# Reading a nanobody interface on a bacterial cytoskeletal protein

The surface this nanobody covers is a row of short strands and their connecting loops, with hydrophobic side chains lying among polar and charged ones. It belongs to a polymer-forming cytoskeletal protein from bacteria. Every structure here is a computed model, and every effect on binding is judged from those models rather than measured.

Target sequence: MSEGNPKGNLFVGAGVTANGTMTAPGLIVIDGAVDGVLNASAIDITRNGIVKGETTATNIRVAGQLMNTSTAHQSLLIEATGEVTGDITYGDLEIQKGGNISGTIISTPPKR

Starting nanobody: EVQLVESGGGLVQAGGSLRLSCVASGITIENLILAWYRQPPGNERDWVATIVDEDTFYADSVKGRFTVSRDNAKNTLYLQMNSLEPEDTATYYCWDWNNRIWGQGTLVTVSS

Modelled complex:
Amino acid sequence: MSEGNPKGNLFVGAGVTANGTMTAPGLIVIDGAVDGVLNASAIDITRNGIVKGETTATNIRVAGQLMNTSTAHQSLLIEATGEVTGDITYGDLEIQKGGNISGTIISTPPKR
Amino acid sequence: EVQLVESGGGLVQAGGSLRLSCVASGITIENLILAWYRQPPGNERDWVATIVDEDTFYADSVKGRFTVSRDNAKNTLYLQMNSLEPEDTATYYCWDWNNRIWGQGTLVTVSS
């Protein structure tokens, strides 16, 4: 029984540049720059966020830039300021007016 | 029926305080990843704060002035907003990452 040690989360703040592999069972918030591999349940790439490399989560929200390879097992939400490019796989997609998605795009709706 | 309902918005003078509430029904908020976003008039929706377990994360523009919290017994997410500025004027939305549900929003107007 786990007590006092909740799910791991990660925040990359504005002005931070990070390189490498980052895995969090819960949430990753990117408000800075990341070049590498991100794995989480939820990934929030804010307006300041710039992510390049391989990004995988159940749910991904993008208000900044997400490049190269991304997989949102359940949902990908692209905000009006968001830009997602490269090899993109999602279960379900929502794009706000102004958002951009381009490249190789594959929809694989979540299994029941 | 799963719903998130925000309340507590209103007109407040610069320097004032408000507390927003987001009451959930049809789901239990414990262990969920919950967030506040805001949409200024005529502008795009922007990240404010996120809470997951005991961890809280804030956009630079609100850090030190806003506090996100939740009360699992009341099934309610809160946003305490202090030292309000005219630039904080926006419709504030709560968001449930796990169920991918938005609230309807509550308007906060900060007058100078």
């Amino acid at each position: 029984m786990s007590e006092g040690n909740p799910k791991g989360n990660l925040f990359v703040g504005a002005g931070v540049t990070a390189n490498g592999t980052m895995t969090a069972p819960g949430l990753i918030v990117i408000d800075g720059a990341v070049d590498g591999v991100l794995n989480a349940s939820a990934i929030d790439i804010t307006r300041n966020g710039i992510v390049k490399g391989e990004t995988t989560a159940t749910n991904i929200r993008v208000a900044g830039q997400l490049m190269n390879t991304s997989t949102a097992h359940q949902s990908l939400l692209i905000e009006a300021t968001g830009e997602v490019t490269g090899d993109i796989t999602y279960g379900d997609l929502e794009i706000q007016k102004g958002g951009n998605i381009s490249g190789t795009i594959i929809s694989t709706p979540p299994k029941r | 029926e799963v719903q998130l309902v925000e309340s507590g918005g209103g007109l407040v003078q610069a320097g004032g305080s408000l507390r927003l509430s987001c009451v959930a029904s049809g789901i239990t908020i414990e262990n969920l990843i919950l967030a506040w976003y805001r949409q200024p008039p005529g502008n795009e929706r922007d990240w404010v704060a996120t809470i997951v377990d005991e961890d809280t994360f804030y956009a630079d523009s609100v850090k030190g002035r806003f506090t996100v919290s939740r009360d699992n017994a009341k099934n309610t997410l809160y946003l305490q907003m202090n030292s309000l500025e005219p630039e904080d004027t926006a419709t504030y939305y709560c968001w449930d990452w796990n169920n991918r549900i938005w609230g309807q929003g509550t308007l906060v107007t900060v007058s100078s």

Numbering runs sequentially along each chain, with no antibody scheme. All mutations are in the nanobody, and each mutant is compared with its parent, the best design up to that point.

## CDR3 and the far strands

Q: True or false: relative to the starting design, R100L would favor binding.

A: True, predicted binding improves. In CDR3, R100 lies against the target's N59 and Q74. Leucine keeps both and adds S75. These neighbors are uncharged, so a compact nonpolar side chain may suit them better than a long, charged one. R100L is carried forward.

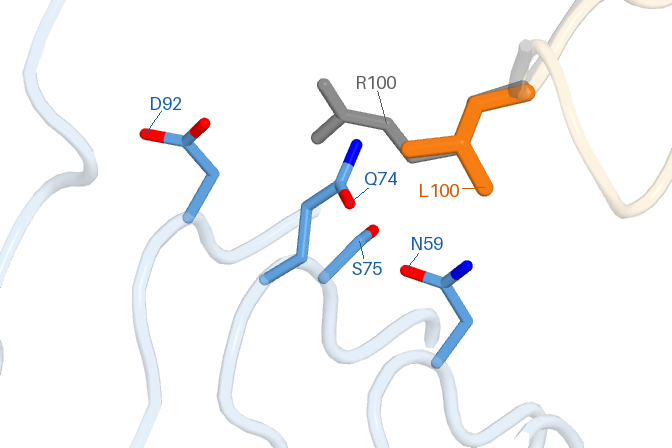
R100L near the target's N59, Q74 and S75, with the old side chain gray, the new one orange and target residues blue. Dashes in these pictures mark polar contacts in a single prediction; the description keeps to bonds found in a majority of the models.

## CDR2 and the first strand

Q: Do V52H and D53E together improve complementarity with the target?

A: Yes, modelled binding improves. V52 rests on the target's N9 and L27, whereas histidine gives up L27 in this model but hydrogen-bonds to N9 while still leaning on it. Position 53 goes from grazing N9 to grazing K7, and the binder's I33 picks up G26. The new hydrogen bond is a plausible cause, though the mutations are not separated here. Both join the parent.

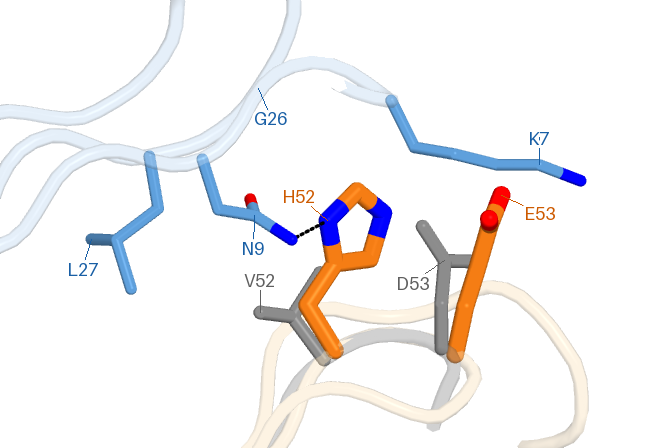
V52H and D53E with the target's K7, N9, G26 and L27.

Q: What verdict would you give H52S?

A: Strongly unfavorable; predicted binding falls a long way. Serine still hydrogen-bonds to the target's N9 but no longer packs against it. Elsewhere, the binder's N31 gains a backbone hydrogen bond to N5, while I33 loses G26 and W97 loses its backbone bond to N59. The histidine ring's bulk apparently matters beyond the hydrogen bond, so H52 stays.

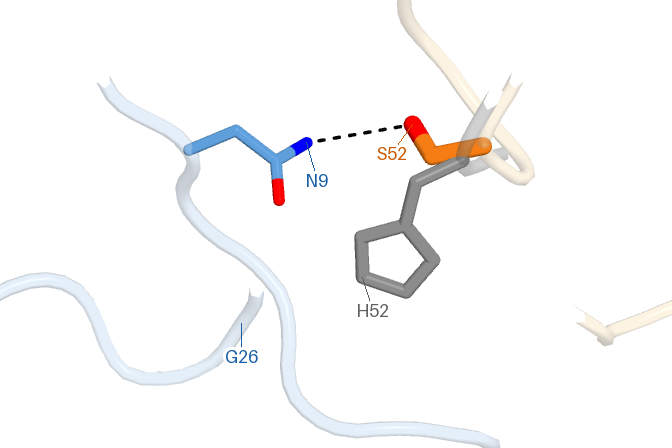
H52S beside the target's N9 and G26.

Q: True or false: F57Y with Y58W would favor binding.

A: False; the pair is predicted to be much worse and is dropped. Tyrosine at 57 covers the target's N9, F11 and L27 just as phenylalanine does, and either ring at 58 only brushes F11. The contacts do not explain the loss. A hydroxyl may be costly on this largely hydrophobic patch, but neither mutation can be blamed alone.

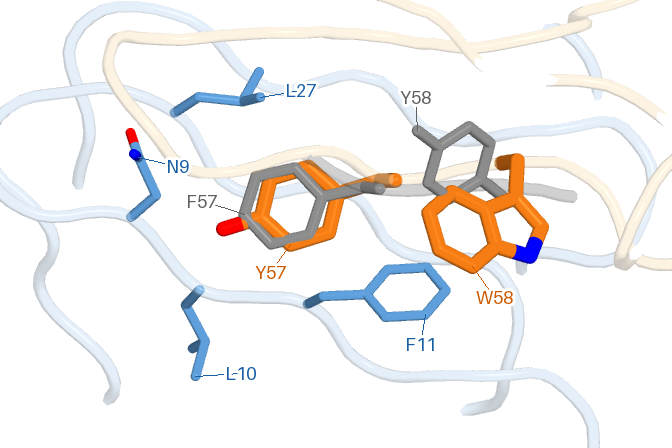
F57Y and Y58W with the target's N9, L10, F11 and L27.

## CDR1, CDR3 and the middle strands

Q: Does I33M improve complementarity?

A: Yes, binding is predicted to improve. In CDR1, I33 touches the target's G26 and L27, and methionine extends that reach to N5 and A42. The binder's W47 also gains contact with D31, and T50 with V29. A longer, unbranched side chain seems to fill this space better. I33M enters the parent.

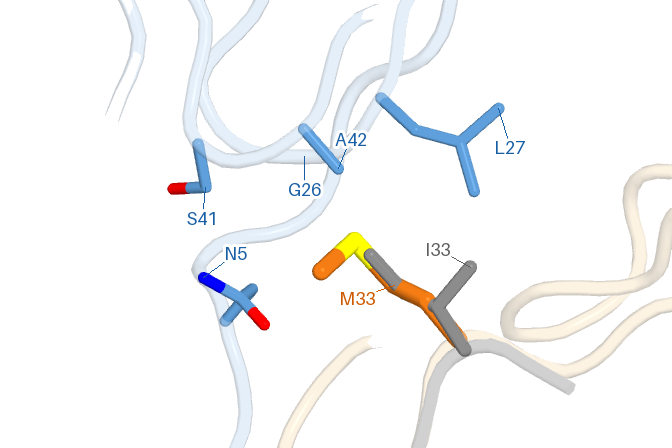
I33M among the target's N5, G26, L27, S41 and A42.

Q: What is your verdict on M33I combined with W97M?

A: Unfavorable, with a large predicted loss. Isoleucine at 33 retreats to the target's L27 alone. In CDR3, W97 spans A42, D44, N59, I60 and R61. Methionine keeps A42, D44 and the backbone bond to N59 and adds I43, but loses the packing against N59, I60 and R61. Undoing a helpful mutation probably accounts for some of the drop, and removing the broad ring may add to it. Neither is kept.

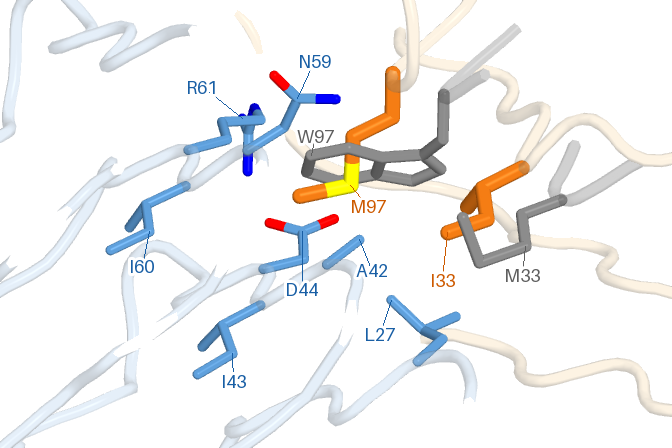
W97M and M33I with the target's L27, A42, D44, N59, I60 and R61.

Q: True or false: T50V with L100N would favor binding.

A: False; the prediction is far worse, and the pair is discarded. In the parent, T50 of CDR2 sits on the target's L27 and V29, and L100 on N59, Q74 and S75. The mutant yields no reliable bound arrangement, so its contacts cannot be read. Valine removes a hydroxyl and asparagine makes a nonpolar position polar, but which matters is unknown.

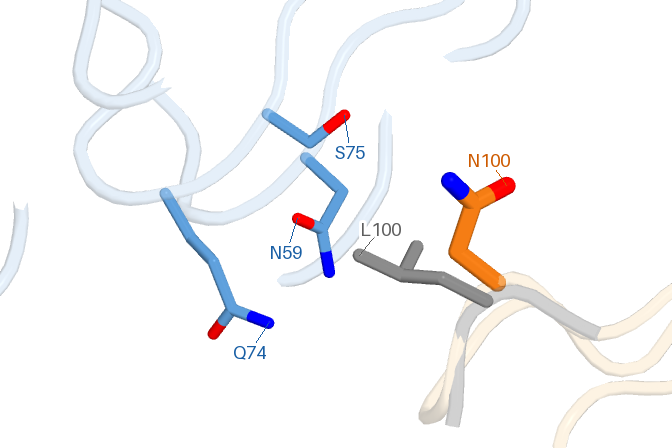
L100N overlaid on the parent's pose, beside the target's N59, Q74 and S75.

## CDR1 and CDR2 around F11 and L27

Q: Do D55E and Y58E improve complementarity?

A: No, predicted binding is about the same. Either acid at 55 hydrogen-bonds to the target's N9, and position 58 still only skims F11. The binder's M33 gains S41 and H52 gains a hydrogen bond to the P6 backbone, without a net benefit. The parent stands.

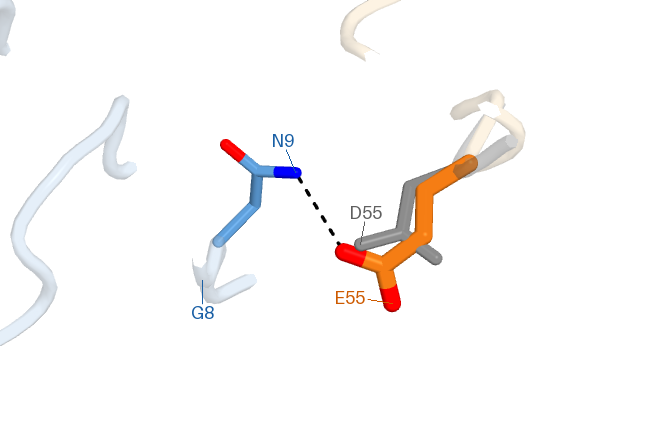
D55E next to the target's G8 and N9.

Q: How would you judge M33V?

A: Very unfavorable; computed binding drops sharply. Valine keeps the target's N5 and L27 and makes a backbone hydrogen bond to N5, but lets go of G26 and A42. The binder also loses T50's contact with V29, L100's with Q74 and W97's backbone bond to N59. Like isoleucine, valine is shorter than methionine and branches near the backbone, suggesting that reach helps seat the whole interface. M33 stays.

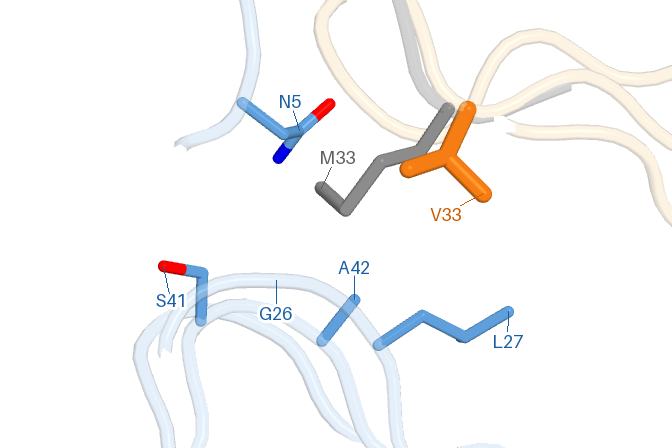
M33V with the target's N5, G26, L27, S41 and A42.

Q: True or false: F57Y with L100I would favor binding.

A: False; binding is predicted to weaken. Here tyrosine keeps the target's N9 and F11 but loses L10 and L27, while isoleucine keeps N59 and S75 but loses Q74. A new salt bridge from the binder's E44 to the target's R47 evidently does not compensate. F57Y again appears in a losing pair, which casts suspicion without isolating it. The parent is retained.

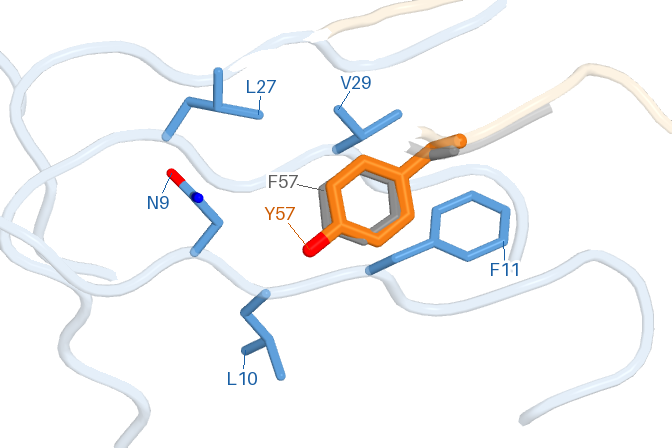
F57Y against the target's N9, L10, F11, L27 and V29.

Q: Does Y58A improve complementarity?

A: No, modelled binding is essentially unchanged, and the parent keeps Y58. Tyrosine and alanine alike make only glancing contact with the target's F11. Since the whole ring can go, it probably contributes little. That points toward F57Y in the earlier pairing with Y58W, although a bulky tryptophan could cause trouble of its own.

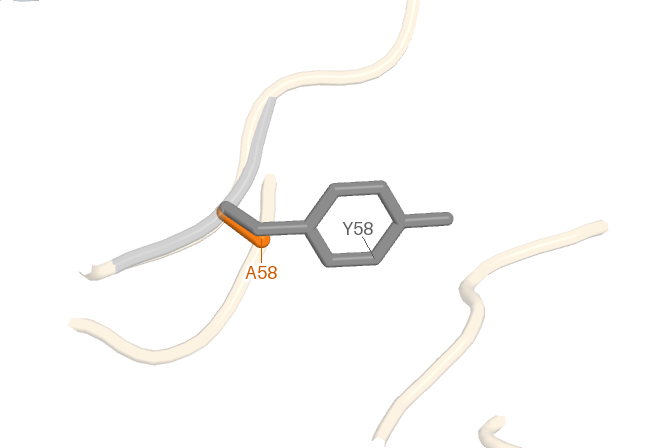
Y58A, with no target residue close enough to be drawn.

## CDR3 over A42 and D44

Q: What verdict would you give W97Y?

A: Unfavorable; predicted binding is much weaker. Tyrosine keeps the target's A42 and D44 and the backbone bond to N59, and even adds L27 and a hydrogen bond to D44. The binder's Y37 gains a hydrogen bond to R61 too. Yet the packing against N59, I60 and R61 disappears, as it does with methionine. Tryptophan's wide ring seems to be worth more than those extra bonds, and it stays.

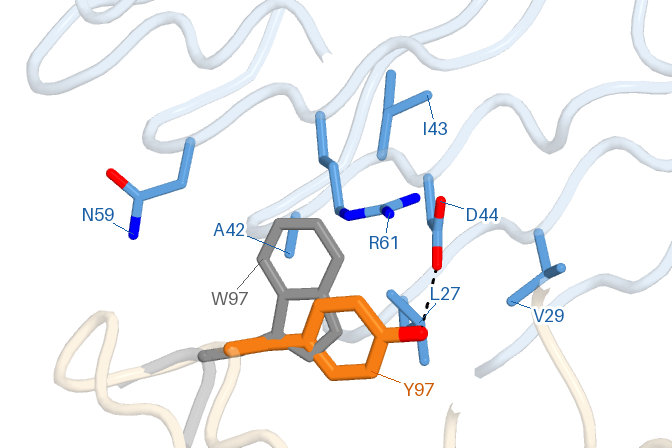
W97Y with the target's L27, A42, D44, N59 and R61.

## The N-terminal segment and its neighbors

Q: True or false: E53Y would favor binding.

A: False; binding is predicted to be largely unaffected. E53 has no consistent partner, whereas tyrosine lies against the target's K7 and hydrogen-bonds to the N5 backbone, as H52 now does too. This end of the target may be too flexible for added contacts to pay. The mutation is not adopted.

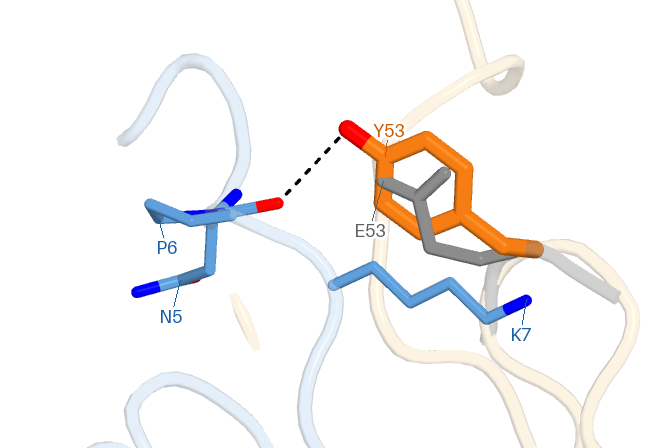
E53Y beside the target's N5, P6 and K7.

Q: Does N31Y improve complementarity?

A: No, predicted binding hardly moves. In CDR1, N31 just grazes the target's N5, and tyrosine brushes M1, S2 and N5 without settling on them. A larger side chain at this edge appears to buy little, so the parent is unchanged.

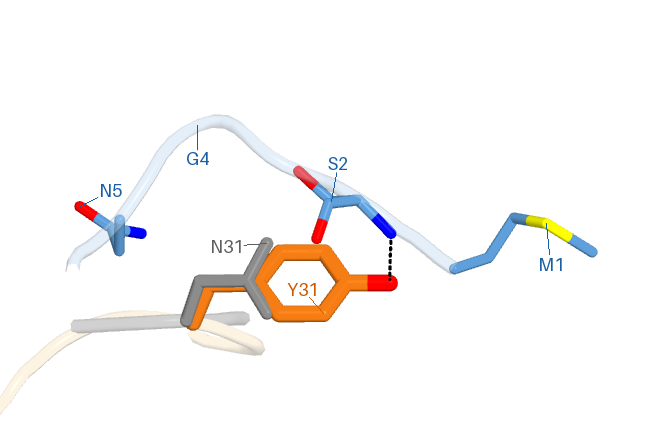
N31Y near the target's M1, S2, G4 and N5.

Q: What verdict would you give T50E with N98D?

A: Neutral; computed binding is about level. Glutamate keeps threonine's contacts with the target's L27 and V29 and reaches D44, placing like charges close together. In CDR3, aspartate loses N98's hydrogen bond to N5. Meanwhile the binder's M33 gains S41 and H52 makes a backbone hydrogen bond to N9. Gains and costs may cancel, and the pair is not kept.

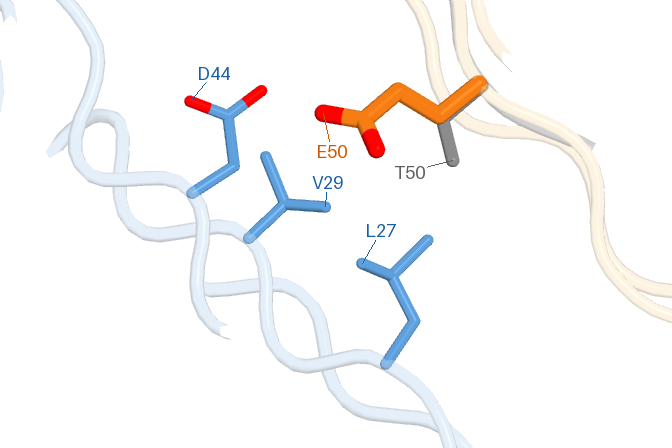
T50E with the target's L27, V29 and D44.

Q: True or false: H52N with N98L would favor binding.

A: False; predicted binding is worse. Asparagine at 52 still touches and hydrogen-bonds to the target's N9, but lacks the L27 contact that histidine makes in this parent. Leucine at 98 loses the bond to N5. That bond also vanishes in the neutral N98D pairing, so the missing histidine ring is the likelier cause, though this is an inference. The parent stands.

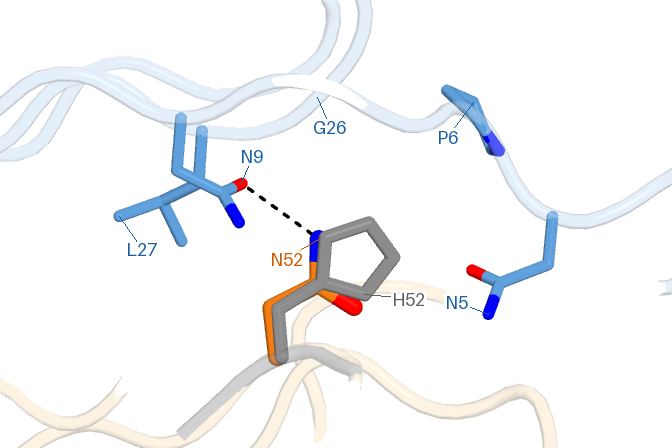
H52N among the target's N5, P6, N9, G26 and L27.

## What this surface asks of a binder

The best design carries I33M, V52H, D53E and R100L. It is predicted to bind far better than the starting nanobody, with a confidently modelled interface.

Final sequence: EVQLVESGGGLVQAGGSLRLSCVASGITIENLMLAWYRQPPGNERDWVATIHEEDTFYADSVKGRFTVSRDNAKNTLYLQMNSLEPEDTATYYCWDWNNLIWGQGTLVTVSS

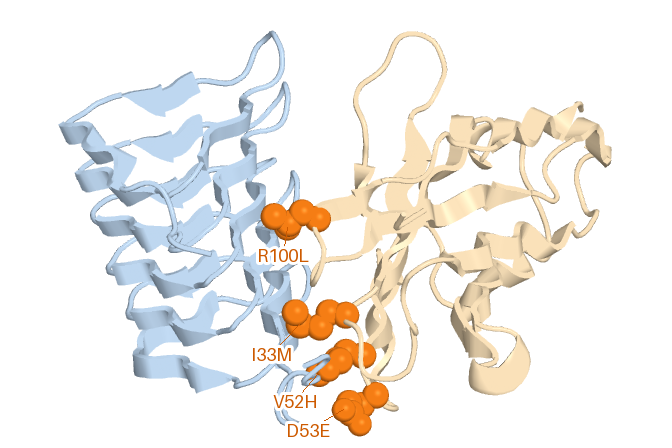
The whole final complex, with the target pale blue, the binder pale orange and side chains that differ from the start as orange spheres.

The predictions favor broad, well-fitted packing across the target's strands. Binder position 33 wants methionine's reach from L27 to G26 and A42, and position 97 wants tryptophan's span from A42 to R61. At 52 they favor histidine, which combines bulk with a hydrogen bond to N9. At 100, leucine suits the uncharged patch of N59, Q74 and S75. Phenylalanine remains the safer choice at 57, over F11 and L27, although that evidence comes only from paired mutations.

The framework contributes in the model as well, though no mutant tests it. The binder's W47 covers F11 and V29, Y37 hydrogen-bonds to D44, and R45 and D46 form salt bridges with the target's E79 and R47, respectively.

The predictions argue against short, branched side chains at 33, smaller residues at 52 or 97, and the pairing of T50V with L100N. The changes tried singly at peripheral positions 31, 53 and 58 make little difference. Above all, avoid trading well-seated packing for an extra hydrogen bond.